# Mutating a nanobody against a Streptosporangiales SH3 domain-containing protein

The binder covers a surface made mostly of strands and loops on an SH3 domain-containing protein from Streptosporangiales. Hydrophobic side chains there lie among charged groups and accessible backbone.

Target sequence: MRLALNVRRFAVAAAAVTATAGLLPITATAAQAAPAGPVPASAHAAQRLDFRAPGIIIWSEPRKGSVRRGLGYPGQGFESDKVEKHAYYMCDNGLDTEWWYHGRNVGTGVTGWVPACNLTY

Starting nanobody (VHH): QVQLVESGGGLVQPGGSLRLSCAASGFTLSDYDNYWVRQAPGKGPEWLSHMNLKRNSTKYTDSVKGRFTISRDNAKNTLYLQMNSLKPDDTAVYYCVAWRSAPRLLEYWGQGTQVTVSS

Structure prediction before any mutation:
């Protein structure tokens, strides 16, 4: 994923911005919990994302060591339907997180969990 | 409109010091994880240092630990990287990054500032 920093080079970012400025404005959309009952904060996480590096594991559960359902590669897209706080995960790039996105690899159809530090947009 | 603007780069002799600044507008830096990342010619990006919003802690990669210091002035909404004892291997473009894992993944990068350490 050395090219994952494409966004920094505008000529570079041009490629990534199909992810639409993967840099969606930081302005919080007014995504809010909407519900019959209390809605977890995760209900507002629907977001079209992408894989930050080649070979990102899509896990069956939001923890390292669960079943590897498949892999993700930059450009395939990851369409998330929720985000939840779960087990700590350190990504190879030195970022870490307790937040996990559930979703689907758009290119392959594989569903599962990916830690936030292995995703971009 | 969200913006990060780095400054303070330049040419410096080995052993010298520089302080990089990153001014944020359109959002509050302390609501995000803040990073300095560098990219040297022919190398991949290196995530140097991290100021974690939740833990009020800082972390450094081994290559800069003890020489570089990340800090933030919340009143000025500005992140800093103090770089001491600079070496030729520190030559790179340095980027400021604001990152948030949830509830939406958000990642903002500055334009970068060049640091060149050379006799």
């Amino acid at each position: 994923m050395r090219l994952a920093l494409n966004v920094r080079r505008f000529a570079v970012a041009a490629a990534a911005v199909t992810a639409t400025a993967g840099l969606l404005p930081i302005t919080a959309t007014a995504a809010q919990a909407a519900p019959a009952g209390p809605v977890p904060a995760s209900a507002h996480a629907a977001q079209r994302l992408d894989f930050r590096a080649p070979g990102i594991i899509i896990w069956s559960e939001p923890r390292k060591g669960s079943v590897r359902r498949g892999l993700g590669y930059p450009g395939q897209g990851f369409e998330s339907d929720k985000v939840e706080k779960h087990a700590y995960y350190m990504c190879d790039n030195g970022l870490d997180t307790e937040w996990w996105y559930h979703g689907r690899n758009v290119g392959t159809g594989v569903t599962g969990w990916v830690p936030a530090c292995n995703l971009t947009y | 409109q969200v913006q990060l603007v780095e400054s303070g780069g330049g040419l410096v002799q080995p052993g010298g010091s520089l302080r990089l600044s990153c001014a944020a507008s359109g959002f509050t830096l302390s609501d995000y994880d803040n990073y300095w990342v560098r990219q040297a010619p022919g190398k991949g990006p290196e995530w140097l240092s991290h100021m974690n919003l939740k833990r009020n802690s800082t972390k450094y990669t081994d290559s800069v630990k003890g020489r570089f210091t990340i800090s933030r002035d919340n009143a000025k909404n500005t992140l800093y990287l103090q770089m001491n004892s600079l070496k030729p291997d520190d030559t790179a473009v340095y980027y400021c990054v604001a990152w948030r894992s949830a509830p939406r993944l958000l990642e903002y990068w500055g334009q970068g500032t060049q640091v060149t350490v050379s006799s």

Numbering is sequential along each chain and follows no antibody scheme. The binder's CDR3 loop reaches from target L95 and W99 to the C-terminal Y121, while CDR2 faces target D96. All structures and changes in binding described here are computed, not measured.

## 1. Y32F, E107Y and Y108T

In CDR3, binder E107 forms a salt bridge with target R52 and a backbone hydrogen bond to target Y121. Binder Y32 (CDR1) and Y108 (CDR3) lack steady contacts. With Y32F, E107Y and Y108T in place, predicted binding falls sharply.

The binder shifts, and its Y107 engages target T120 and Y121 but cannot form the salt bridge. That loss is a plausible cause, though not isolated here.

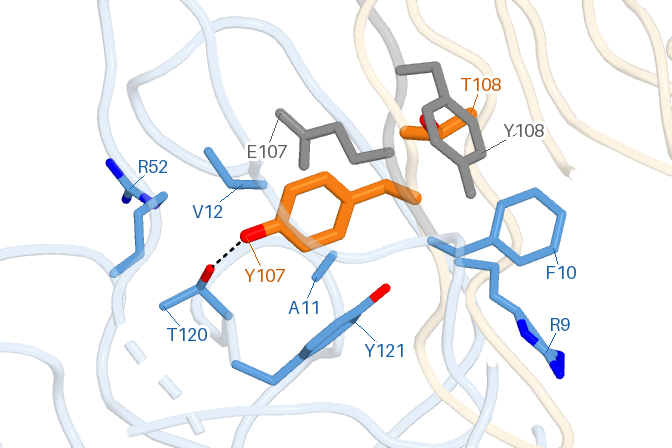
E107Y and Y108T near target A11, R52, T120 and Y121, with old side chains gray, new ones orange and target residues blue. Here and below, any dashes link polar atoms that lie close in one sampled model; a bond that most other predictions lack is treated as absent in the text.

## 2. L53I and S57T

Neither CDR2 residue consistently touches the target. If you make L53I and S57T in this binder, predicted binding stays about level. The pose moves, but neither replacement gains a contact, which probably explains the indifference. The starting design remains the current lead.

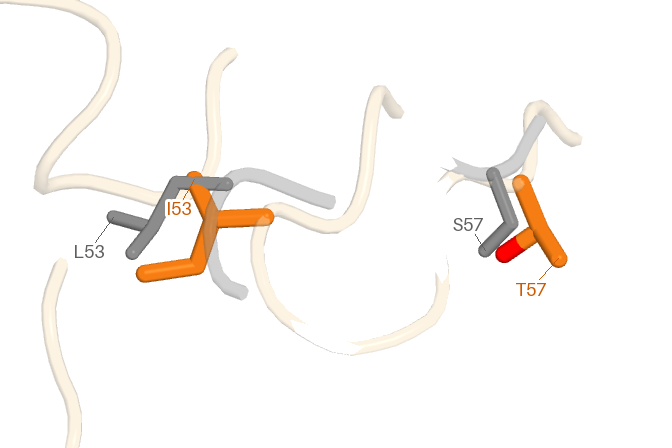
L53I and S57T, with no target residue close enough to draw.

## 3. Y32L, L105S and L106F

Binder L105, in CDR3, nestles among target L49, A116, L119, T120 and Y121, with backbone hydrogen bonds to target Q47 and Y101. Binder L106 grazes target Y121, and binder Y32 has no steady partner. With Y32L, L105S and L106F, predicted affinity worsens greatly.

No reliable pose emerges. Small, polar serine probably cannot replace leucine in this hydrophobic patch, although the other mutations may contribute.

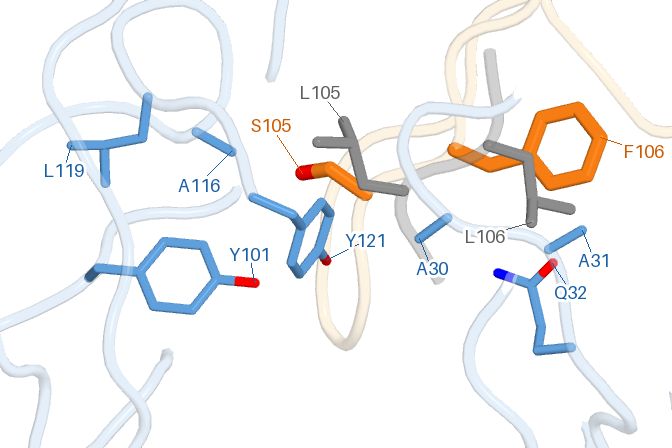
L105S and L106F near target Y101, A116, L119 and Y121.

## 4. L105V and L106N

This candidate changes the same leucines, one in the hydrophobic patch and one at its edge. With L105V and L106N, the modelled association seems to deteriorate.

In a shifted pose, binder V105 contacts only target Y101 and Y121, and binder N106 has no steady partner. Valine, one carbon shorter, may underfill the patch.

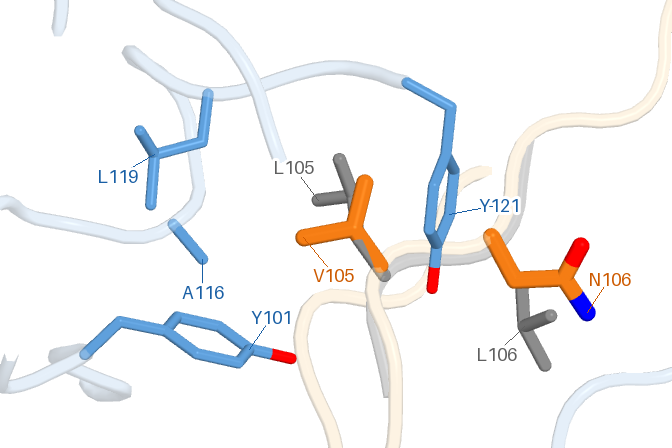
L105V and L106N near target Y101, A116, L119 and Y121, with the old binder overlaid on the new pose.

## 5. E107N

Here only binder E107, the partner of target R52 and Y121, changes. With E107N in place, predicted binding falls steeply. The binder cannot be placed with confidence. Asparagine is shorter and neutral, suggesting that glutamate's charge, reach or both matter.

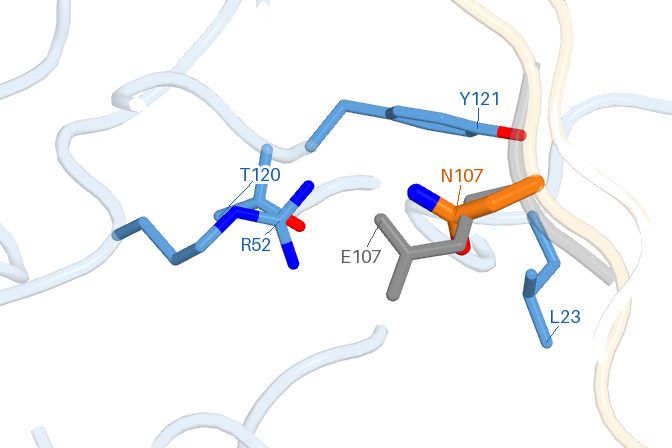
E107N overlaid on the earlier pose, near target R52, T120 and Y121.

## 6. L105W and Y108D

Binder L105 occupies the hydrophobic patch, while binder Y108 makes no lasting contact. If you make L105W and Y108D, predicted binding goes far down. There is no dependable pose to inspect. Tryptophan may be too bulky, but an effect of the aspartate cannot be excluded.

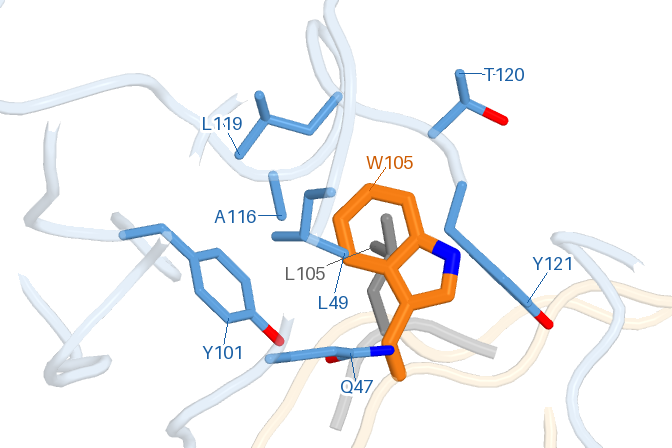
L105W overlaid on the earlier pose, near target L49, Y101, A116, L119 and Y121.

## 7. Y35T

Binder Y35, in CDR1, rests against target L95. With Y35T, predicted affinity improves, and this candidate becomes the current lead.

Threonine only brushes target L95, but the pose adjusts and binder H50, in CDR2, now lies against that leucine. Removing the large ring may let the binder settle more favorably.

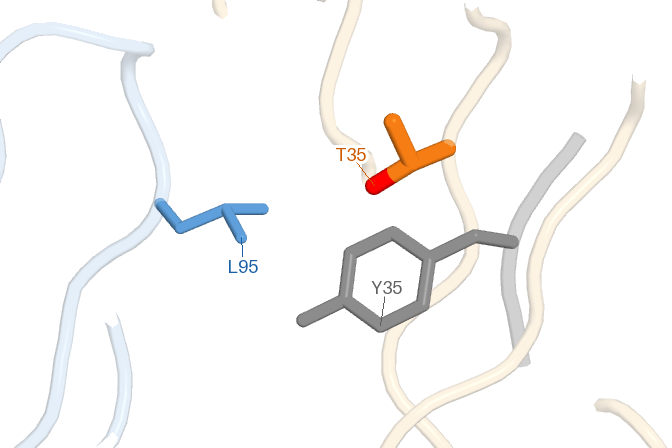
Y35T beside target L95.

## 8. R104Y and L105V

In the current lead's CDR3, R104 touches target Q47 and hydrogen-bonds to the backbone of target A46, while binder L105 fills the patch. With R104Y and L105V, the computed association seems to weaken.

The binder moves, bringing its Y104 against target H44. Valine keeps both backbone hydrogen bonds but loses target A116, L119 and T120, again suggesting insufficient reach.

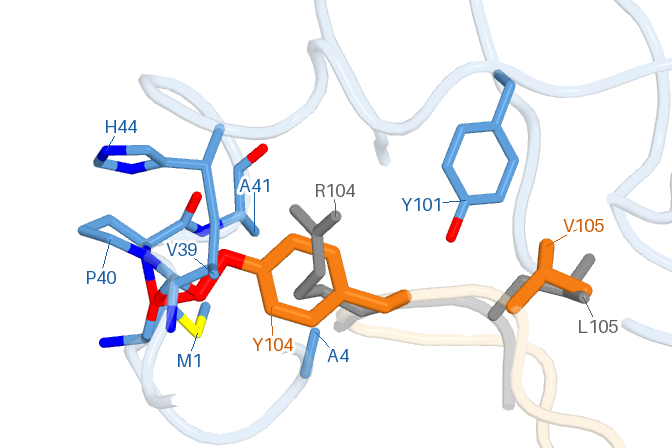
R104Y and L105V near target A41, H44 and Y101, with the old binder overlaid on the new pose.

## 9. R104M and E107F

Binder R104 contacts target A46 and Q47, and binder E107 pairs with target R52. With R104M and E107F in place, predicted binding falls markedly. No trustworthy pose results. Both charges disappear, and the earlier E107N result points to the glutamate as a likely cause.

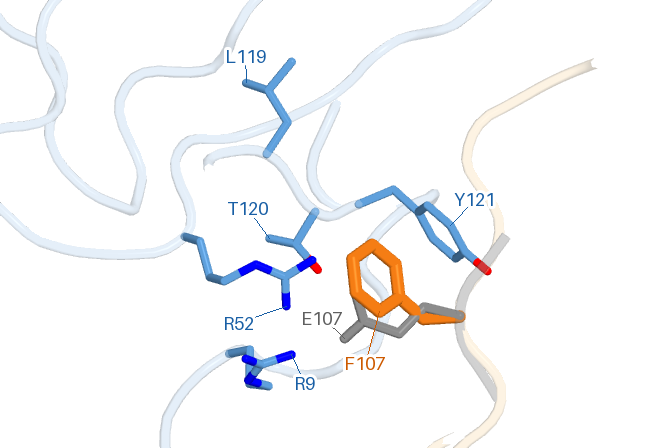
E107F overlaid on the earlier pose, near target R52, T120 and Y121.

## 10. E107S

Besides its salt bridge, binder E107 lies against target Y121 and makes a backbone hydrogen bond to it. If you make E107S, predicted binding drops a long way.

Serine keeps that bond and adds another to target Y121, but loses the packing and the bridge to target R52. Neutral hydrogen bonding apparently cannot replace the charge pair.

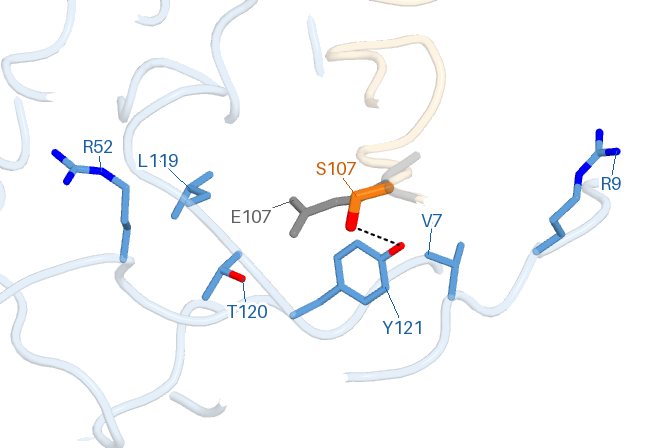
E107S near target R52, L119, T120 and Y121.

## 11. R55N, S101Y and L105R

Binder R55 (CDR2) touches target Y88 and forms salt bridges with target D96 and E98. Binder S101 (CDR3) contacts target T97, W99 and Y101, and binder L105 sits in the patch. With R55N, S101Y and L105R, expected affinity worsens greatly.

The pose is unresolved. Lost salt bridges, crowding by tyrosine and a charge in hydrophobic surroundings are all possible causes.

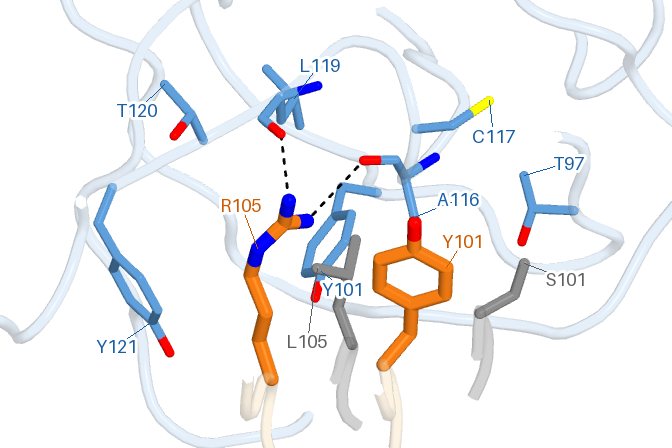
L105R and S101Y near target T97, Y101, A116 and L119.

## 12. L105I and L106E

Binder L105 spans the patch, including target Y101, while binder L106 skims target Y121. With L105I and L106E, the modelled association seems to improve. Both join Y35T in the current lead.

In an adjusted pose, isoleucine retains target L49, Y101, A116, L119 and Y121, though not T120 or the bond to Q47. Binder E106 remains peripheral. These contacts do not explain the gain, and neither mutation can take sole credit.

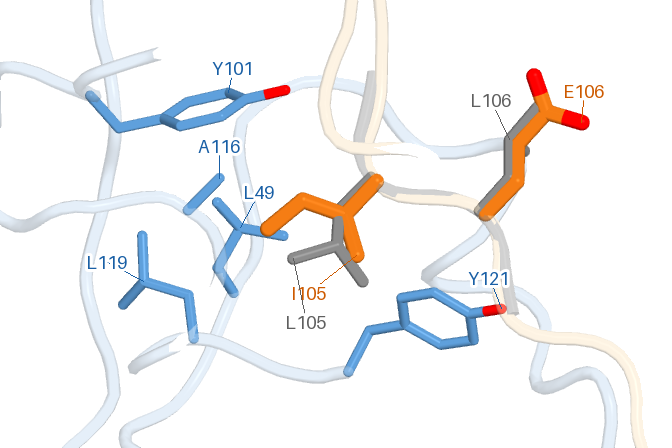
L105I and L106E near target L49, Y101, A116, L119 and Y121, with the old binder overlaid on the new pose.

## 13. S101M and R104F

Binder S101 hydrogen-bonds to target T97, while binder R104 now makes only glancing contacts. With S101M and R104F in place, predicted binding falls.

Methionine adds packing against target A116 and C117, and phenylalanine meets target Q47. The pose shifts and the bond to target T97 disappears, so the extra bulk may cost more than it contributes.

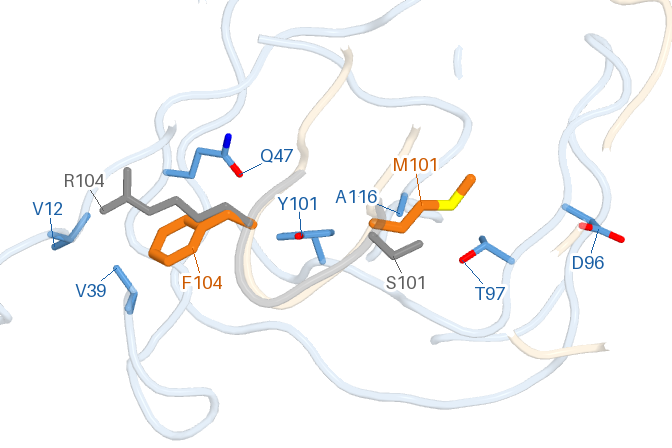
S101M and R104F near target Q47, T97, Y101 and A116, with the old binder overlaid on the new pose.

## 14. H50W and W99V

Binder H50 hydrogen-bonds to the backbone of target G94 and touches target L95. Binder W99, in CDR3, covers target L95, A116 and C117. If you make H50W and W99V, predicted binding goes down.

The binder shifts, its W50 rests on target G94, and its V99 has no steady contact. Losing both residues' packing around target L95 probably contributes.

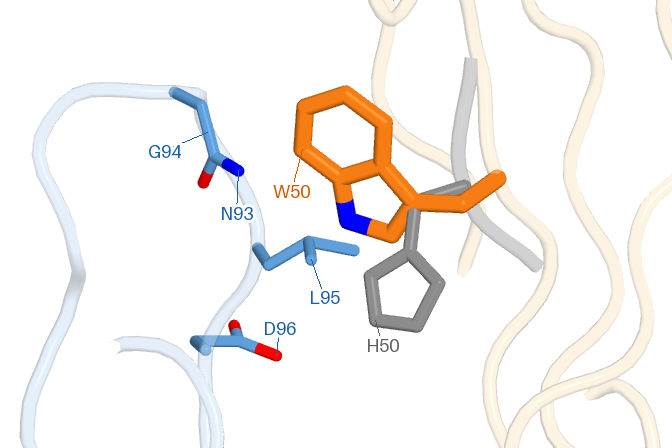
H50W near target N93, G94, L95 and D96, with the old binder overlaid on the new pose.

## 15. T35R, K54S and S101A

Binder T35 and K54 (CDR2) now lack steady contacts, while binder S101 engages target T97, W99 and Y101. With T35R, K54S and S101A, predicted affinity improves, and all three enter the current lead.

In the new pose, arginine hydrogen-bonds to the backbone of target N93 and lies against target L95. Binder S54 grazes target E98. Alanine keeps the contacts with target W99 and Y101, suggesting that the bond to T97 is dispensable. Arginine's reach may help, but its effect is not isolated.

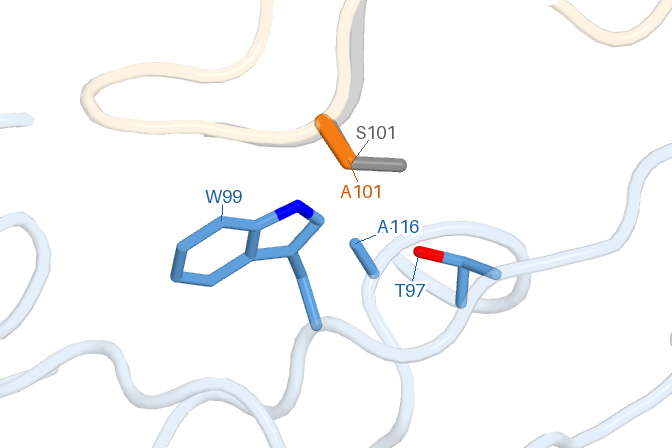
S101A near target T97, W99 and A116, with the old binder overlaid on the new pose.

## 16. A101M and A102T

Both CDR3 alanines rest on target W99, and binder A101 makes a backbone hydrogen bond to target Y101. With A101M and A102T, the computed association seems to deteriorate severely.

Methionine contacts target W99, Y101 and A116, while threonine has no steady partner. Binder positions 101, 105 and 107 each lose a backbone hydrogen bond, suggesting that the larger side chains displace the loop.

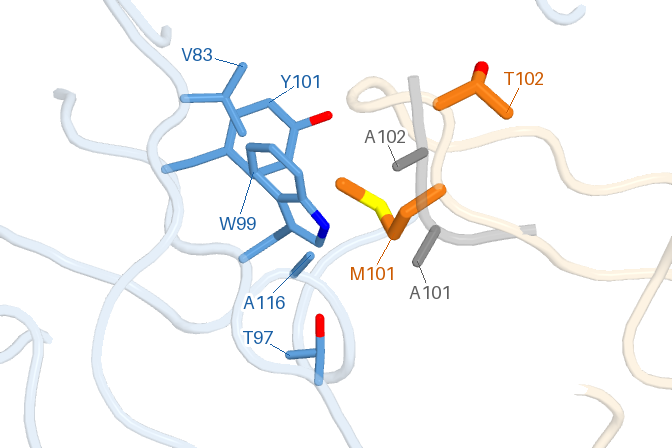
A101M and A102T near target T97, W99, Y101 and A116, with the old binder overlaid on the new pose.

## The final design

Candidate 15 is the best overall and is predicted to bind far better than the start, with a confidently modelled interface. It carries Y35R, K54S, S101A, L105I and L106E.

Final sequence: QVQLVESGGGLVQPGGSLRLSCAASGFTLSDYDNRWVRQAPGKGPEWLSHMNLSRNSTKYTDSVKGRFTISRDNAKNTLYLQMNSLKPDDTAVYYCVAWRAAPRIEEYWGQGTQVTVSS

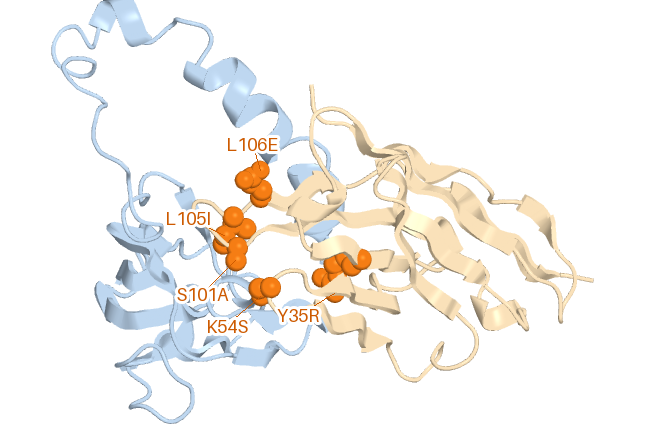
The final complex, with the target pale blue, the binder pale orange and side chains that differ from the start as orange spheres.

## What this target wants from a binder

The predictions most clearly favor glutamate at binder position 107, opposite target R52. They also favor leucine or isoleucine at binder position 105, against target Y101, A116, L119 and Y121. Small residues at binder positions 101 and 102 suit target W99, probably by preserving CDR3's backbone hydrogen bonds.

Around target L95, the favored arrangement uses binder W99, H50 and R35, and threonine at 35 also outperforms tyrosine. Positively charged binder R55 and K59 complement target E98 and D96, although neither is tested alone.

The predictions argue against neutral replacements for binder E107. On the weaker evidence of combined mutations, they also disfavor undersized, oversized or charged residues at binder position 105, added bulk at 101 and 102, and giving up the ring contacts of binder H50 and W99.